Mutations in a nanobody designed against the glycerol operon regulatory protein

Target, the glycerol operon regulatory protein (Terrabacteria group): MSNGVEAGRDGALIRSVDRAVAILDVLAVGGWKAGAEVARELGVHRSTALRLLATLERHGLVERDRRTAKYRLGGRLVQLASAVRGEADLRLAARPVCEALARTVSETVTLDVLDGDEIVPVEQALGSTSVVSVNWLGTRSPAHCAASGKVILAFGPEAIRSRFLTRPLERRTSRTIVDRAQLESQLDAALAAGYAHTTEELEVGLSAIAAPVRAPGGDVVAALDVSGPAHRFGDESLRELVARTREAADDLSRRLGYRPQARARDVPKT

Starting nanobody, numbered sequentially along the chain: QVQLQESGGGLVQAGGSLRLSCAASGNTSRIFNMGWYRQAPGKEREFVAAIFSNGRTKYADSVKGRFTISRDNAKNTVYLQMNSLKPEDTAVYYCASISYGYWGQGTQVTVSS

This is the structural model for those sequences.
């Protein structure tokens, strides 16, 4: 499933640890799952899955509903996530920027990260004209269908981009770019322009604009995304939306400590 | 960190040619997608040309066929050959490490009629 950095899954691993991590992946889809369902997805005997789930529950990594005996991810994961450098700082810095941008453009704003081949929003602010309140938080979308995915792939390490381009490209709509050469051309254009724009590639009627968010070293670690009904992203509005999105992404990068001329002087003199 | 230094700008008559150079130093593992941008007085900075890690190139429509971007990886240097120059090409030209957002200080190109 995820093509991120996967350690080996073979018999050279401590099997019980590998399976416990796989349970977390199964439950990360969301919702409540029965132990039998978890066992089926892991391909293990029910008793093995139940012992692993009990161990994870004891440590707060899964939560069991007392009435239904179903499982979901537990609250200890939030604590562990906050100890991971970068993401917690990113979300805290991003919230006010997302909220301000959403107020300014009146569209849904998300901060998106790449996990494997998929885009995952980690912050969201709703604009005043969001008739349908879509909760994007934690949803997973193929990176090639999302403006934010195109930004992160375009600015990211060549190895990541190259690996992504060797995999089948899922078609989500009739407008999804599934031709590898065409996608690569769009990534090149996003690099040159400093943003990406998609029209109905993930869902019919959905448009998005995304711009890169940089860590202090200049690496692009996220994308700031503005999305909404495609008819509101027409030529008349598009220039302003792009400008506002890029400004907000630069603001967030500065809040994270990124300096555009790190150790160099400002460039333009009049 | 990466430092970018442009050179080769100057004054040239319309129809003439110039070759700009951009030498990279410091952490040169961060110079695989490189580009040239330009800014005329009172205008926004605009894209001119890019050369990507696999050798692909991209040009703004206004310079296509007249400008050629190239690189010498052994010297960590990117070039912009500008031919058939026009007065509207007058600007400060900036080299950039696109992927990491590093910019040079710029070099002035002035095309007189």
């Amino acid at each position: 499933m995820s093509n991120g950095v996967e350690a080996g899954r073979d018999g050279a691993l401590i099997r019980s640890v590998d399976r416990a991590v796989a349970i977390l992946d199964v439950l990360a889809v969301g919702g409540w799952k029965a132990g039998a369902e978890v066992a089926r997805e892991l391909g293990v005997h029910r008793s093995t899955a139940l012992r692993l789930l009990a161990t994870l529950e004891r440590h707060g990594l899964v939560e069991r509903d007392r009435r239904t005996a179903k499982y979901r991810l537990g609250g200890r994961l939030v604590q562990l996530a906050s100890a991971v450098r970068g993401e917690a700082d990113l979300r805290l810095a991003a919230r006010p920027v997302c909220e301000a941008l959403a107020r300014t453009v009146s569209e849904t704003v998300t901060l998106d990260v790449l996990d494997g081949d998929e885009i995952v929003p980690v912050e969201q602010a709703l604009g005043s004209t969001s008739v349908v309140s879509v909760n994007w938080l934690g949803t997973r979308s193929p990176a090639h269908c999302a403006a934010s995915g195109k930004v992160i792939l375009a600015f990211g390490p060549e190895a990541i981009r190259s690996r992504f381009l060797t995999r089948p490209l899922e078609r989500r709509t009739s407008r999804t770019i599934v031709d590898r050469a065409q996608l690569e051309s769009q990534l090149d254009a996003a690099l040159a322009a400093g943003y990406a724009h998609t029209t109905e590639e993930l869902e019919v009627g959905l448009s998005a604009i995304a711009a890169p968010v940089r860590a202090p070293g200049g690496d692009v670690v996220a994308a700031l995304d503005v999305s909404g009904p495609a008819h509101r992203f027409g030529d008349e509005s598009l220039r302003e939306l792009v400008a506002r999105t890029r400004e907000a992404a630069d603001d967030l990068s500065r809040r994270l400590g990124y300096r555009p001329q790190a150790r160099a002087r400002d460039v333009p003199k009049t | 960190q990466v430092q970018l230094q442009e050179s080769g700008g100057g004054l040239v008559q319309a129809g003439g040619s110039l070759r700009l150079s951009c030498a990279a130093s410091g952490n040169t593992s961060r110079i695989f997608n490189m580009g040239w941008y330009r800014q005329a007085p009172g205008k926004e900075r605009e894209f001119v040309a890019a050369i990507f890690s696999n050798g692909r190139t991209k040009y703004a429509d206004s310079v296509k066929g007249r400008f050629t971007i190239s690189r010498d990886n052994a010297k960590n240097t990117v070039y912009l050959q500008m031919n058939s120059l026009k007065p509207e090409d007058t600007a400060v030209y900036y080299c950039a490490s696109i992927s990491y957002g590093y910019w040079g200080q710029g070099t002035q190109v002035t095309v007189s009629s």

All structures and effects on binding described here were computed, and none was measured.

1. R56D, in CDR2, lowered predicted affinity relative to the starting design. The nanobody's R56 had formed salt bridges with E184 and D188 on a target helix, despite lying near the target's positively charged R161. The variant could not be placed reliably on the target, probably because aspartate brought a negative charge to those acidic residues. R56 was retained.

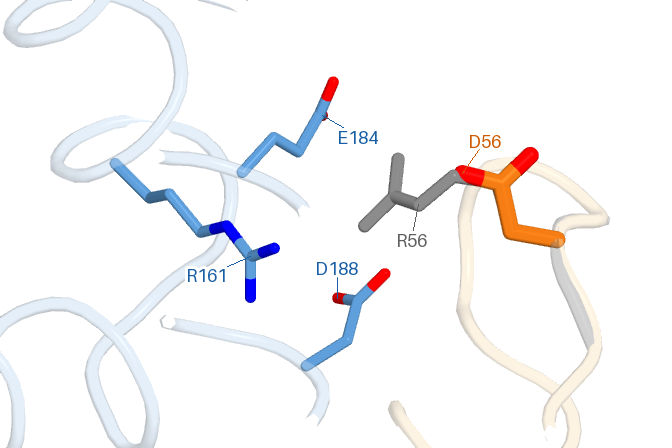
R56D laid onto the earlier design's pose, with the old side chain in gray, the new one in orange and target residues R161, E184 and D188 in blue. These views use one predicted model apiece and draw its polar contacts as dashes; the text goes by what most predictions agree on, which may be fewer bonds.

2. The CDR1 mutation N33G was expected to give a weaker binder and was not kept. N33 had only grazed the target's A154 and L191, and with glycine the binding mode became uncertain. So little contact hardly explained the loss, although glycine may have made the loop more flexible.

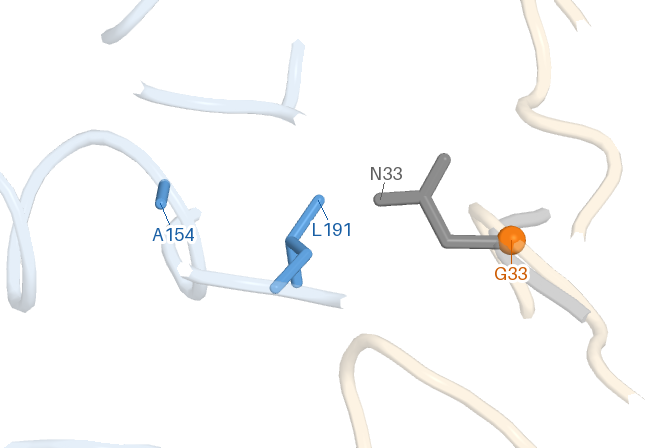
N33G laid onto the earlier design's pose, beside target residues A154 and L191.

3. With Y102V, in CDR3, predicted affinity fell. The tyrosine had hydrogen-bonded to the backbone of G217 in a target loop, whereas the valine variant had no well-defined position on the target. Valine has neither the hydroxyl nor the aromatic ring, and either loss could have mattered. The starting design remained the best so far.

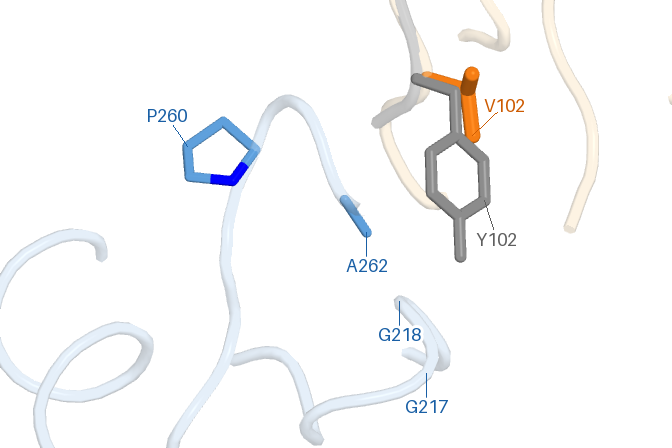
Y102V laid onto the earlier design's pose, near target residues G217, G218, P260 and A262.

4. R56K in CDR2 and S99V in CDR3 together produced a weaker predicted binder, and both were discarded. R56 had paired with the target's E184 and D188, and the backbone of S99 had hydrogen-bonded to its R214. No dependable complex emerged for the variant. Lysine keeps the charge but lacks arginine's broad hydrogen-bonding group, while valine adds a nonpolar branch; their effects could not be separated.

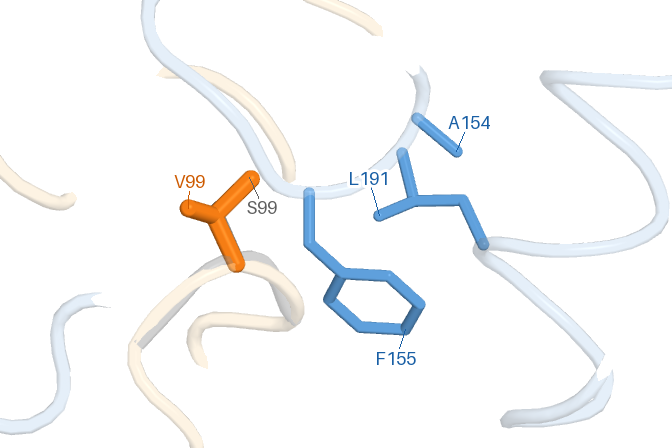
S99V with target residues A154, F155 and L191.

5. Y100H, in CDR3, raised predicted affinity. Like tyrosine, histidine rested against the target's G218 and D219 and made a backbone hydrogen bond to its Y258. It also formed a hydrogen bond to D219, suggesting that a compact ring with polar nitrogens suited this acidic loop. This variant became the best design so far.

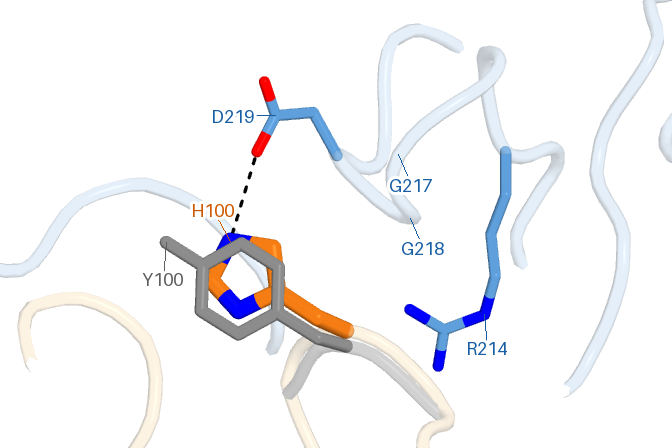
Y100H with target residues R214, G217, G218 and D219.

6. The CDR3 mutation S99H was expected to make a much weaker binder and was dropped. Serine had bonded to the target's R214 through its backbone, and the histidine variant could not be positioned with confidence. Histidine offers the same backbone groups, so its bulk may have crowded the loop away from the target.

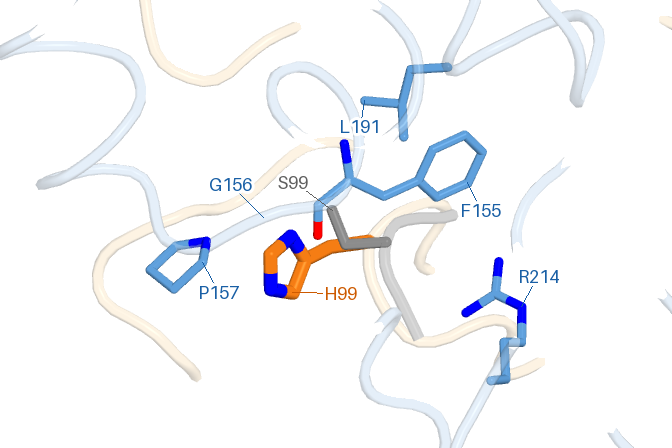
S99H with target residues F155, G156, P157, L191 and R214.

7. When R30M in CDR1 was combined with I98T in CDR3, predicted affinity fell sharply. In the best design so far, R30 had hydrogen-bonded to the backbone of the target's G217 and formed a salt bridge with its D219. I98 had lain against the target's L191 and made a backbone hydrogen bond to its R214. The variant's placement was unreliable. Methionine cannot supply arginine's polar contacts, and threonine offers less hydrophobic surface than isoleucine, so either could have been responsible. Neither was kept.

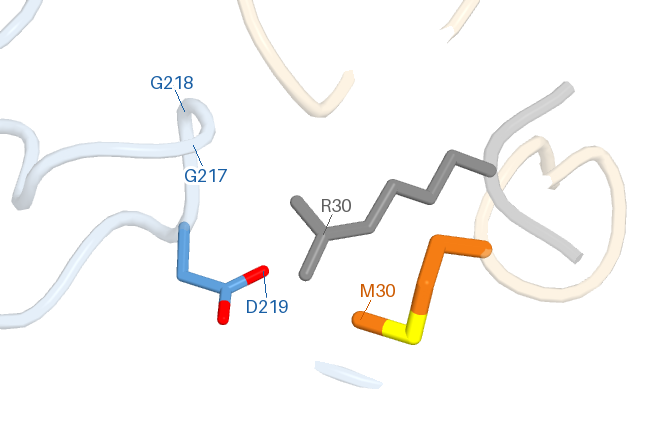
R30M laid onto the earlier design's pose, beside target residues G217, G218 and D219.

8. I98L, in CDR3, was expected to give a stronger binder. Leucine preserved both the contact with the target's L191 and the backbone hydrogen bond to its R214, so the contacts did not explain the gain. Its branch lies farther from the backbone and may have fitted the hydrophobic surface better. L98 joined H100 in the best design so far.

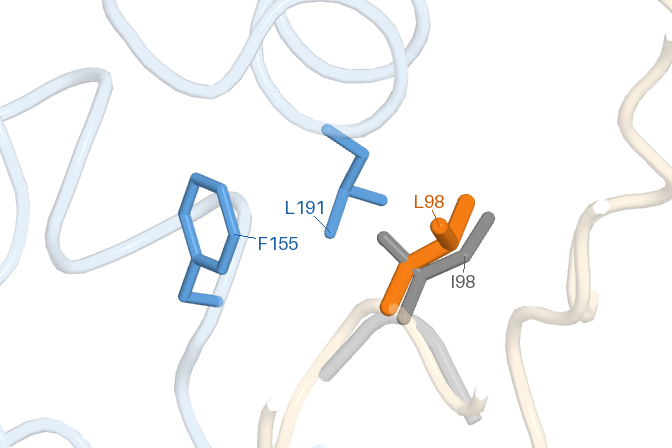
I98L with target residues F155 and L191.

9. Predicted affinity rose with the pair F32K in CDR1 and S99T in CDR3. Neither phenylalanine nor lysine at position 32 touched the target consistently. T99 kept the backbone hydrogen bond to the target's R214 and newly leaned against its F155, plausibly through the added methyl group. That contact offered an explanation, but a contribution from K32 could not be excluded. Both mutations were carried forward.

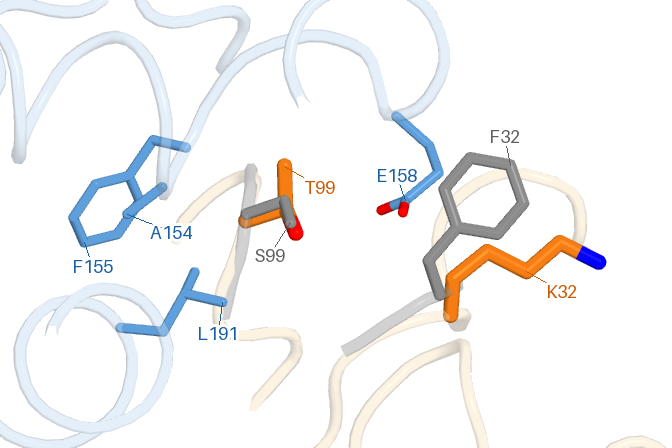
S99T and F32K with target residues A154, F155, E158 and L191.

10. H100S, in CDR3, gave a weaker predicted binder. Serine retained the backbone hydrogen bonds that histidine now made to the target's R214 and Y258, but lost the packing on G218 and D219 and the hydrogen bond to D219. Elsewhere, the nanobody's T99 left the target's F155, while Y102 gained contact with the target's Y258. Serine was probably too short to engage the acidic loop, and H100 stayed.

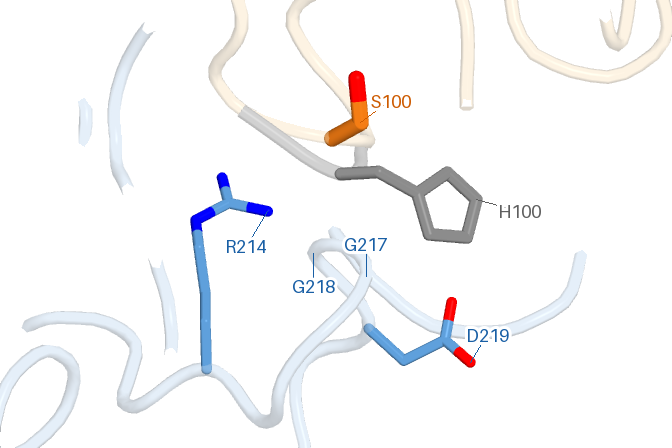
H100S with target residues R214, G217, G218 and D219.

11. R30Q in CDR1, with N54S and K58L in CDR2, increased predicted affinity. Q30 kept the hydrogen bond to the backbone of the target's G217 but gave up the salt bridge with D219. S54 lost asparagine's hydrogen bond to the target's E184, and L58 only brushed the target's A189 and A192, against which lysine had packed. These losses did not account for the gain, which may have arisen elsewhere. Although H100 no longer packed on the target's D219, Y102 settled against its Y258, framework Q1 met its Q261, and framework E44 formed a salt bridge with its R239. No single mutation could be credited, and all three entered the best design so far.

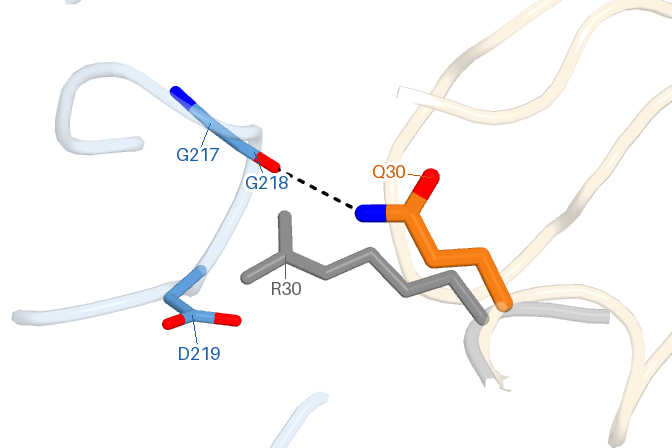
R30Q with target residues G217, G218 and D219.

12. The variant carrying N33V in CDR1 and F52K in CDR2 was expected to be a far weaker binder. V33 lay against the target's L191, as N33 now did. F52 had covered the target's D188 and L191, whereas K52 traded this packing for a salt bridge with D188 and approached the like charge of the target's R161. The nanobody's L58 gained contact with D188, but Q30, S53 and T99 lost their contacts with the target's G217, E158 and F155, respectively. Loss of the ring and charge repulsion were plausible causes, though F52K was not tested alone. Both mutations were set aside.

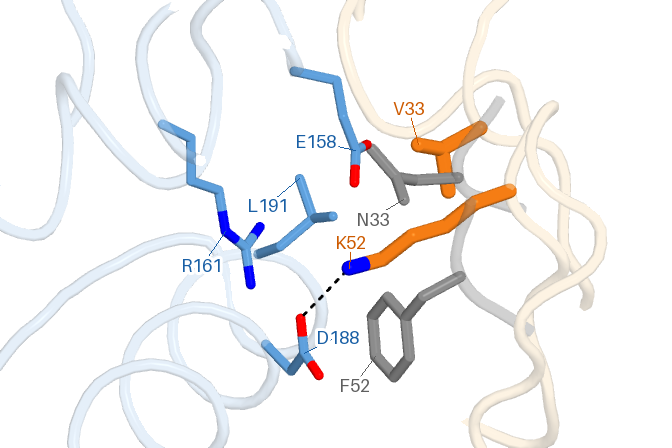
F52K and N33V with target residues E158, R161, D188 and L191.

13. Y102V, tried again in CDR3 of the best design so far, caused a large fall in predicted affinity. Here the tyrosine had packed on the target's Y258 and P260 as well as bonding to the G217 backbone. Valine made only a glancing contact with the target's Q261, from which the nanobody's Q1 withdrew. It was evidently too small to replace the ring, and Y102 was retained.

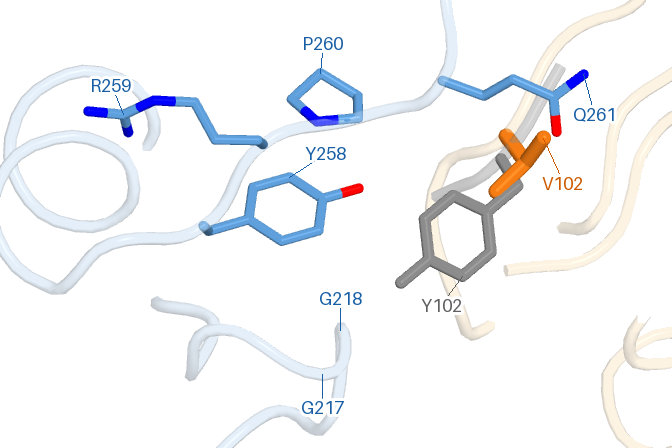
Y102V with target residues G217, G218, Y258, R259, P260 and Q261.

14. F52Y and S53A in CDR2, with Y102F in CDR3, left predicted affinity about the same. Y52 kept the packing on the target's D188 and L191 and added a hydrogen bond to the D188 backbone. A53 lost serine's hydrogen bond to the target's E158. F102 lost the bond to the target's G217 but packed on G217, G218, Y258 and P260. Set beside Y102V, this suggested that the ring mattered more than the hydroxyl, although gains and losses may have cancelled. None of these mutations was adopted.

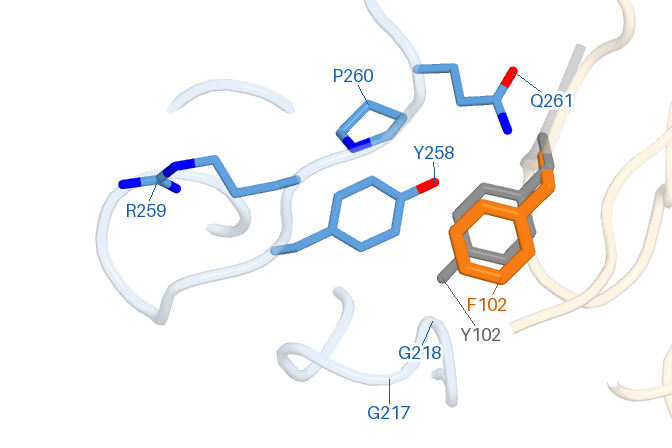
Y102F with target residues G217, G218, Y258, R259, P260 and Q261.

The best design overall was variant 11, carrying R30Q, F32K, N54S, K58L, I98L, S99T and Y100H. It had a confidently modelled interface and was expected to be a much stronger binder than the starting design.

Final sequence: QVQLQESGGGLVQAGGSLRLSCAASGNTSQIKNMGWYRQAPGKEREFVAAIFSSGRTLYADSVKGRFTISRDNAKNTVYLQMNSLKPEDTAVYYCASLTHGYWGQGTQVTVSS

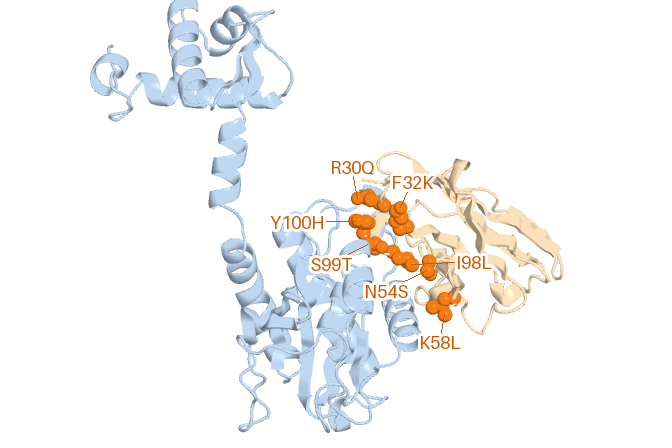
The final complex, with the target in pale blue, the nanobody in pale orange and side chains that differ from the start as orange spheres.

The predictions favored a CDR3 held by backbone hydrogen bonds to the target's R214 and Y258. Its preferred side chains were leucine at 98 against the target's L191, a small residue such as threonine at 99 beside F155, histidine at 100 bonding to D219, and an aromatic ring at 102 over Y258 and P260. Outside CDR3, the better designs kept a hydrogen-bond donor at 30 for the target's G217, asparagine at 33 and an aromatic residue at 52 against L191, and arginine at 56 for E184 and D188. Framework Y37 and F47 met the target's A192, but were never varied. The predictions argued against glycine at 33, a negative charge at 56, histidine at 99, serine at 100 and valine at 102. Less certainly, since they were tested only in combination, they also disfavored methionine at 30, lysine at 52 and threonine at 98.